# Minibinder design against an AraC-type domain

The target was an AraC-type arabinose-binding/dimerisation domain-containing protein from the Vibrio harveyi group.

Target sequence: MEEKQERYTISEKTYQEFIDHTRVLALEERGIVQCGIATCRDFFSVYRKNQKKHMLLYTVRGKGWLESGACRYELEPGSLVIVPAGIENGFGMEDEAWQIAWVFLSQDKEWPMVNEEIEYQLTPAPEVMYFCIQTLLRSINLPIDYGGEVGAHSVAQLELMLNMPHSDSEGSPQLA

Starting minibinder sequence: MAEFTPEQKAFIKERTDKAVDFYFENIESTSAQDPKYRGALSKEEVFKAAFADDYEDFAQRIIAQAER

This is the structural model for those sequences.
Amino acid sequence: MEEKQERYTISEKTYQEFIDHTRVLALEERGIVQCGIATCRDFFSVYRKNQKKHMLLYTVRGKGWLESGACRYELEPGSLVIVPAGIENGFGMEDEAWQIAWVFLSQDKEWPMVNEEIEYQLTPAPEVMYFCIQTLLRSINLPIDYGGEVGAHSVAQLELMLNMPHSDSEGSPQLA
Amino acid sequence: MAEFTPEQKAFIKERTDKAVDFYFENIESTSAQDPKYRGALSKEEVFKAAFADDYEDFAQRIIAQAER
Repeated sequence: MEEKQERYTISEKTYQEFIDHTRVLALEERGIVQCGIATCRDFFSVYRKNQKKHMLLYTVRGKGWLESGACRYELEPGSLVIVPAGIENGFGMEDEAWQIAWVFLSQDKEWPMVNEEIEYQLTPAPEVMYFCIQTLLRSINLPIDYGGEVGAHSVAQLELMLNMPHSDSEGSPQLA
Repeated sequence: MAEFTPEQKAFIKERTDKAVDFYFENIESTSAQDPKYRGALSKEEVFKAAFADDYEDFAQRIIAQAER
């Protein structure tokens, strides 16, 4: 039996911040497992074999890549790549700083935007998703009752962004 | 720590257990392996060690969310 190792190659200069449904009930109620933001610097790559959550990966600035099997996607500002749970993939930064936002969705719920195969889309204003998640992340710095309300509203906005219709694109994979 | 009712204490423990379980689901990443968290420690002890000074804040915030 051959195993490919999950691998995280991340520079210490990378900024990243994330939060999960164990800390935020509004996320759990909607089947959203985790979300986060990052600015990848110097080197950044992640390889996953058995991810049990669906991943939506937004590119806000810079350039990255995502590969799965023989397929390769070039990620640029406005790129949204959707990776269904269980699909082996790797992704990382291309050259200079790569600014991203991500959302992990539970398999236990059906999601209209998640299909059987990897999907690439162009989405307007990816920074809105980034700021939405950042607001949620910062809500824990507010007084406890206010933080809970701001956080819940941020999650509601995040959900709206997830459900926003996207333009079809020439999402055909490019073989390098 | 604020006085929590027995029901609130049970809820906090449930959420703490879930957070630690979630953390361990991700410890298999190459950057997250830390042998000091495997074995003898209770999940509450792991939470406090991994998330340090924020446990009281976590408890108060999770209760506030549940009761809103």

Every structure and binding outcome described here was predicted by computation, and none was measured.

## The first helix

The first mutant changed binder Phe22 to Tyr, and predicted affinity stayed about the same. Both rings lay against target Asp20, His21, Thr22 and Val33. The added hydroxyl allowed a hydrogen bond to target Gln34, but the starting design remained the current lead.

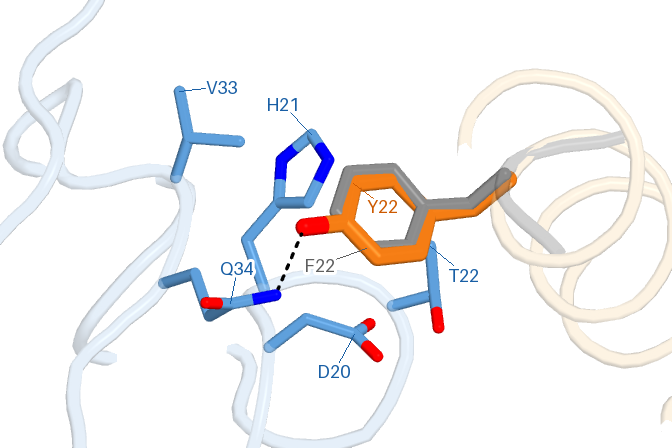
Binder Phe22 to Tyr, with the old side chain gray, the new one orange, and target Asp20, His21, Thr22, Val33 and Gln34 blue. Only one of the repeated predictions is pictured each time, with dashes for its possible hydrogen bonds; some don't hold up in repeat predictions, and the text doesn't count them.

Changing binder Glu28 to Ala also left predicted binding level, and was not kept. Neither side chain had a lasting contact with the target, although binder Glu25 gained a backbone hydrogen bond with target Lys4.

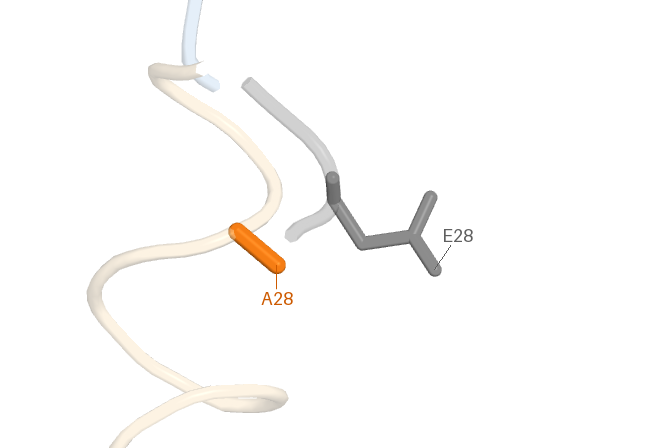
Binder Glu28 to Ala, with the old binder overlaid on the new pose and no target residue near enough to draw.

Binder Ala19 to Val was predicted to boost binding. Alanine had only grazed target Thr22, whereas valine packed against both Thr22 and Arg23, probably because its branched side chain filled spare room. Elsewhere, binder Tyr23 gained hydrogen bonds to target Asp20 and Arg23, and binder Ala32 met target Tyr8, while binder Phe58 lost its packing on Arg23. This mutant became the current lead.

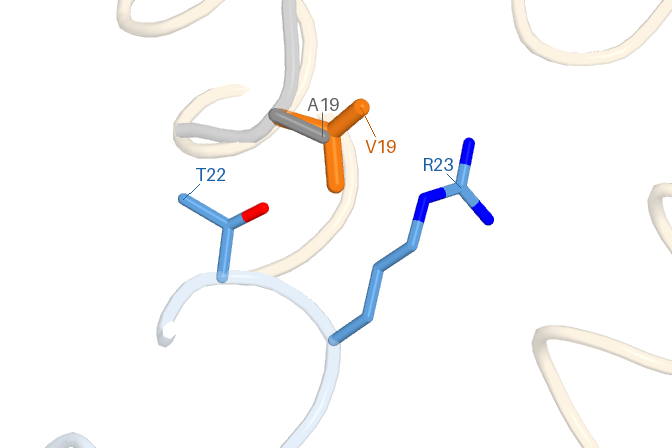
Binder Ala19 to Val, beside target Thr22 and Arg23.

The next mutant combined binder Phe22 to Tyr with Ser29 to Glu, and predicted affinity increased. Tyr22 again bonded to target Gln34. Where serine had touched only target Tyr8, the longer glutamate also reached target Phe104, hydrogen-bonded to Gln51 and formed salt bridges with Arg48 and Lys53. Those positive partners plausibly outweighed repulsion from nearby target Glu6. Since Tyr22 alone had been neutral in the starting design, Glu29 was the likelier contributor. Both changes joined Val19 in the current lead.

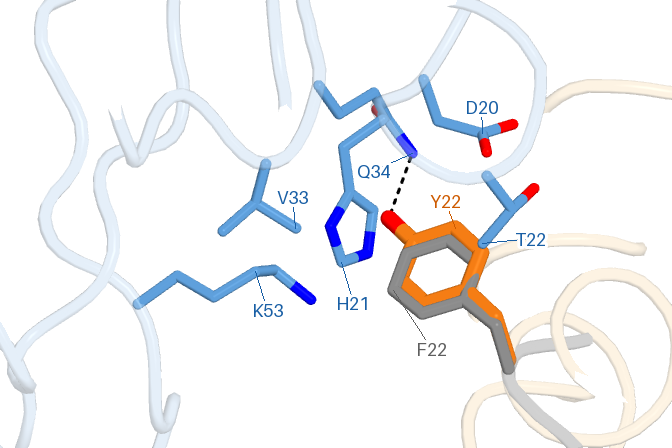
Binder Phe22 to Tyr, among target Asp20, His21, Thr22, Val33, Gln34 and Lys53.

## Around target Arg23

In the second helix, binder Phe51 to Gln was computed to be unfavorable. Phenylalanine had merely brushed target Arg23 and glutamine made no stable contact, so direct interactions explained little. The ring may have supported the binder's own fold; in its absence, binder Tyr23 no longer rested on target Phe18.

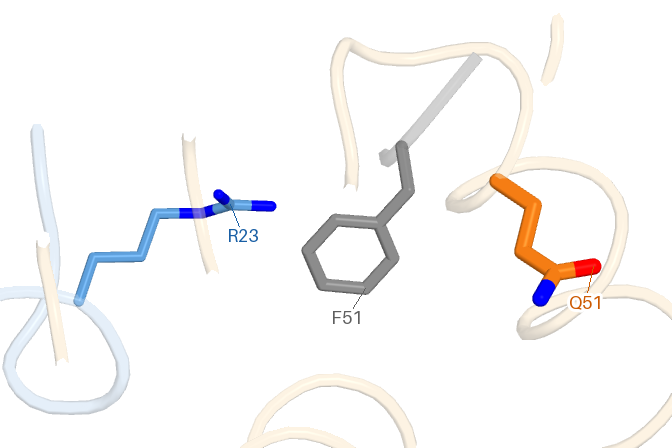
Binder Phe51 to Gln, near target Arg23.

Binder Tyr23 to Phe, together with Thr30 to Asp, came out behind in the prediction. Tyrosine had packed against target Phe18 and Asp20 and hydrogen-bonded to Asp20 and Arg23, and phenylalanine held none of these contacts. Asp30 gained a hydrogen bond to target Gln34, while binder Gln33 lost its own. The missing hydroxyl was a plausible cause, though the changes were not tested separately.

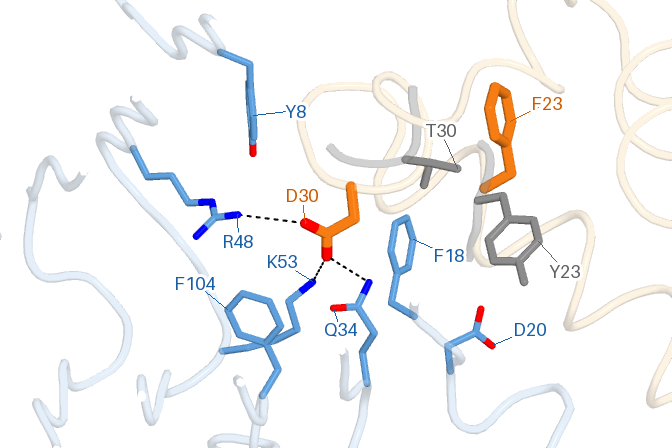
Binder Tyr23 to Phe and Thr30 to Asp, with target residues including Phe18, Asp20 and Gln34.

## The third helix and the end of the first

Predicted affinity decreased sharply when binder Glu28 to Tyr was paired with Arg61 to Val. In the current lead, binder Glu28 lay against target Glu6, while Arg61 packed on target Ile140 and Ile144 and hydrogen-bonded to the backbone of Ile140 and Leu142. The mutant could not be placed reliably on the target, leaving its contacts unknown.

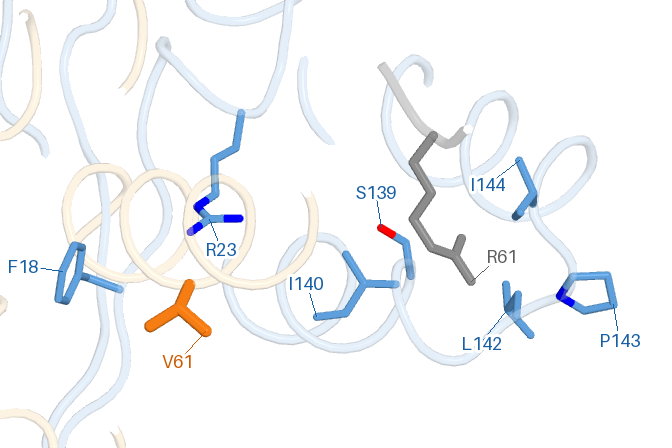
Binder Arg61 to Val, overlaid on the earlier design's pose, with target residues including Ile140, Leu142 and Ile144.

Binder Asp57 to Ile with Arg68 to Lys made little difference to predicted binding, and neither was kept. Aspartate had scarcely reached target Ile144, and isoleucine found no steady partner. Lysine lost arginine's contact with target Ala152 but preserved the salt bridge to Glu149, suggesting that a positive charge sufficed there.

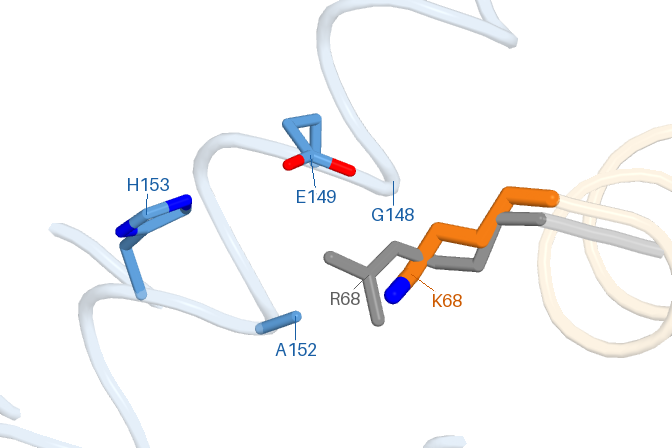
Binder Arg68 to Lys, beside target Gly148, Glu149, Ala152 and His153.

Changing binder Glu28 to Ile and Ala32 to Val was predicted to diminish binding. Isoleucine traded a like-charge contact with target Glu6 for packing on Tyr8, and valine added target Ile10 to alanine's contacts. Farther along the helix, however, binder Arg15 and Lys18 stopped packing on target Thr22, and binder Tyr23 left target Phe18. The new hydrophobic contacts may have come at the cost of how the whole helix sat.

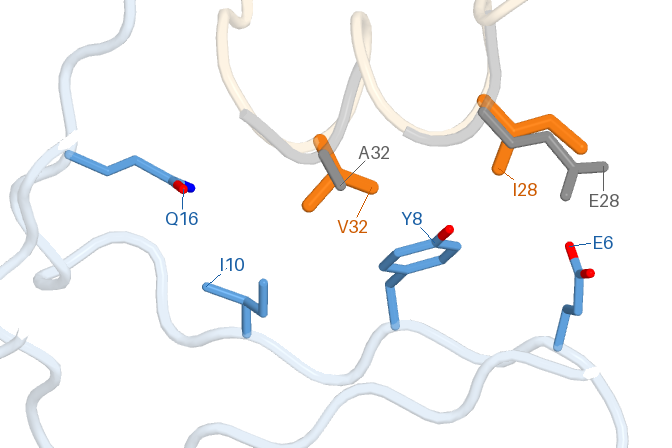
Binder Ala32 to Val and Glu28 to Ile, with target Glu6, Tyr8, Ile10 and Gln16.

Binder Phe58 to Trp was computed to be roughly neutral and was not adopted. The larger ring settled against target Arg23, which phenylalanine had only skimmed, but binder Ile62 lost its contact with that residue. One contact apparently replaced another.

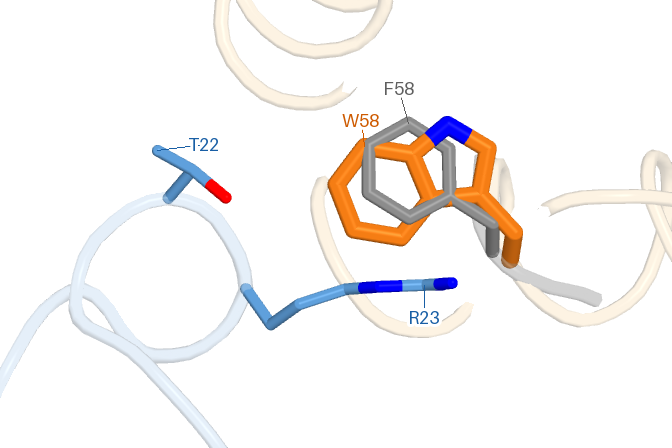
Binder Phe58 to Trp, beside target Thr22 and Arg23.

With binder Gln33 to Arg and Arg61 to Val, predicted affinity decreased. Arg33 kept glutamine's contacts with target Phe18 and Gln34 and added Gln16 and Trp102, but brought its positive charge near target Arg48. The short Val61 gave up arginine's backbone hydrogen bonds and hardly reached target Ile144. Either repulsion or the loosened third helix could have been responsible.

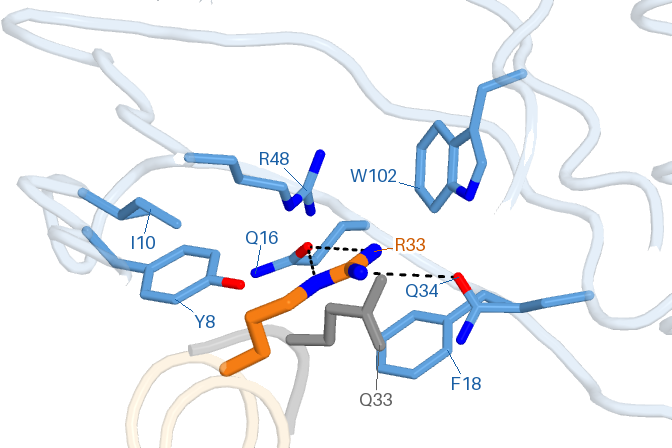
Binder Gln33 to Arg, with target residues including Gln16, Phe18, Gln34, Arg48 and Trp102.

## The target's strands

The mutant carrying binder Glu28 to Ala and Glu29 to Ser came out far behind in the prediction. Neither new residue held on to the target, the binder shifted, and its Tyr23 lost contact with target Phe18 and Asp20. Ala28 had been harmless in the starting design, so the loss of Glu29 and its salt bridges to target Arg48 and Lys53 was the more probable cause.

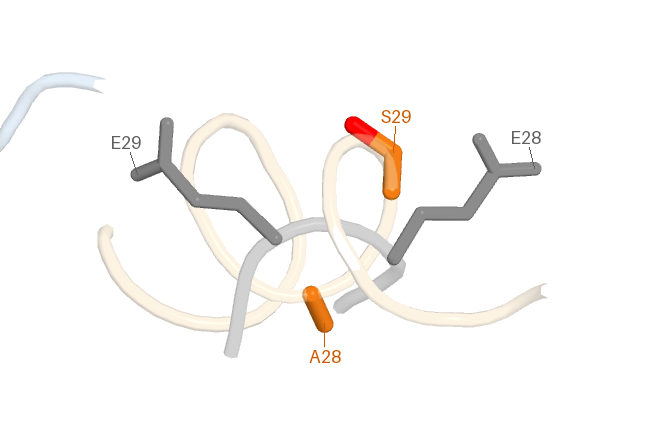
Binder Glu29 to Ser and Glu28 to Ala, with the old binder overlaid on the new pose and no target residue near enough to draw.

Binder Tyr22 to Trp with Gln60 to Met was computed to be strongly unfavorable. Tryptophan touched target Asp20, Val33 and Gln34 but lacked tyrosine's contact with Thr22 and its hydrogen bond to Gln34. Methionine lost glutamine's packing on target Ile144. The bulkier ring may have displaced the first helix, since binder Arg15 and Lys18 also stopped packing on Thr22, but neither change was isolated.

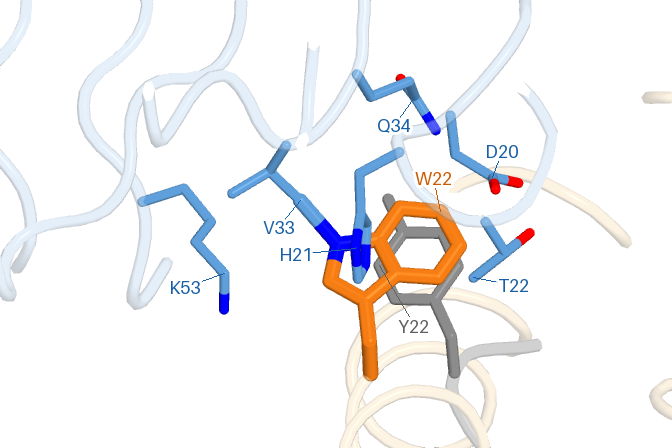
Binder Tyr22 to Trp, with target residues including Asp20, Thr22, Val33 and Gln34.

## Contacts with the target's backbone

On its own, binder Arg61 to Phe was predicted to diminish binding greatly. The ring lay against target Ile140 and Gly147, losing both the Ile144 contact and arginine's hydrogen bonds to the backbone. The effects reached the first helix, where binder Val19 left target Arg23 and binder Tyr22 lost its bond to target Gln34.

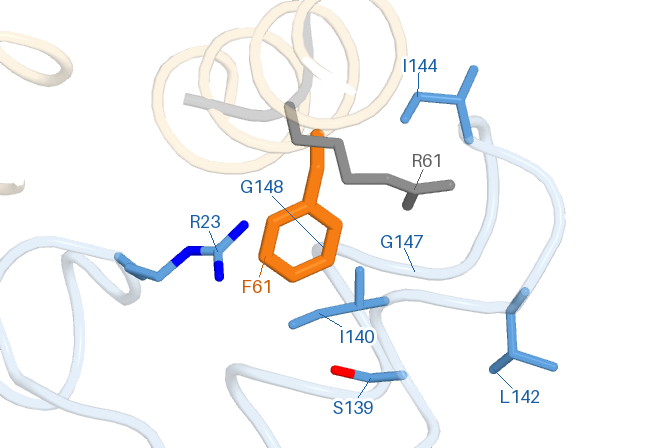
Binder Arg61 to Phe, with target residues including Ile140, Leu142, Ile144 and Gly147.

Binder Arg61 to Tyr came out about even with the current lead in the prediction. Tyrosine also lacked the backbone hydrogen bonds, so their loss alone could not explain the phenylalanine result. Like arginine, it packed against both target Ile140 and Ile144, suggesting that spanning these hydrophobic side chains mattered, perhaps helped by a polar tip. The current lead kept Arg61.

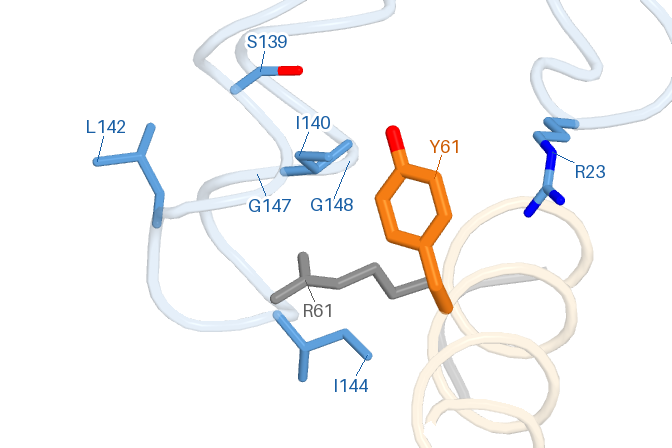
Binder Arg61 to Tyr, with target residues including Ile140, Leu142 and Ile144.

Changing binder Arg15 to Lys left predicted affinity essentially unchanged. Lysine retained the salt bridge to target Glu28 but gave up packing on target Thr22 and Leu25 and hydrogen bonds to the backbone of His21 and Thr22. Charge may therefore have been the main requirement. The change was not carried forward.

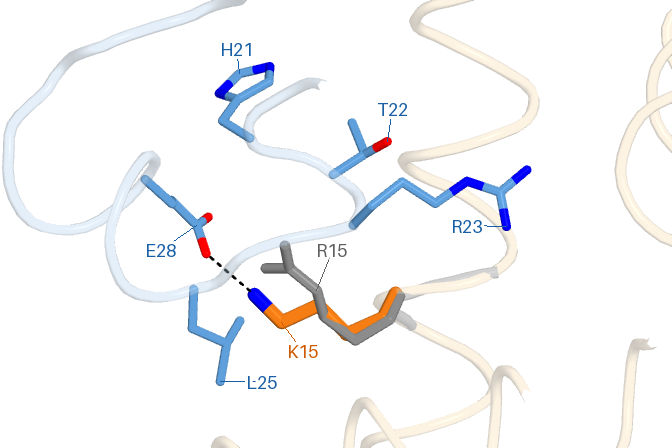
Binder Arg15 to Lys, with target His21, Thr22, Arg23, Leu25 and Glu28.

## The whole interface

The best design carried Ala19 to Val, Phe22 to Tyr and Ser29 to Glu. It came out far ahead of the start in the prediction, with a confidently modelled interface.

Final sequence: MAEFTPEQKAFIKERTDKVVDYYFENIEETSAQDPKYRGALSKEEVFKAAFADDYEDFAQRIIAQAER

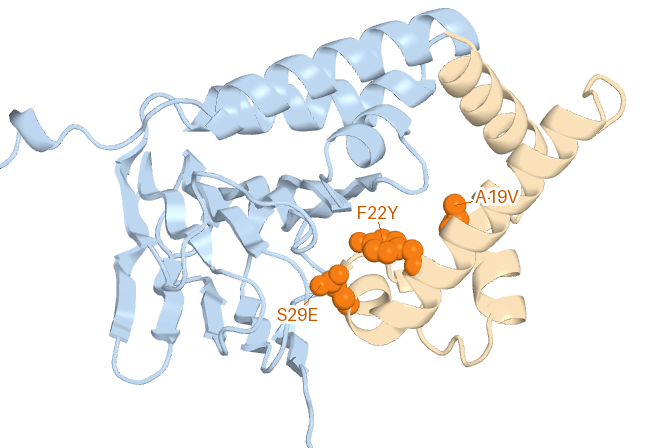
The final complex, with the target pale blue, the binder pale orange and the side chains that differ from the start as orange spheres.

On the binder's first helix, the predictions favored a small branched hydrophobic residue at 19, against target Thr22 and Arg23, and a glutamate at 29, reaching target Arg48 and Lys53. Tyrosines at binder positions 22 and 23 combined packing with hydrogen bonds, although Tyr22 gave no predicted gain alone.

On the third helix, the predictions favored arginine or tyrosine at 61, spanning target Ile140 and Ile144. Either arginine or lysine served at binder positions 15 and 68, opposite target Glu28 and Glu149 respectively.

The predictions argued against glutamine at binder position 51 and phenylalanine at 61. Paired changes also cast doubt on binder Trp22, Phe23, Ser29 and Val61, and on larger hydrophobic residues at 28 and 32. Overall, they favored new contacts that left the first helix seated along target Phe18, Asp20 and Thr22.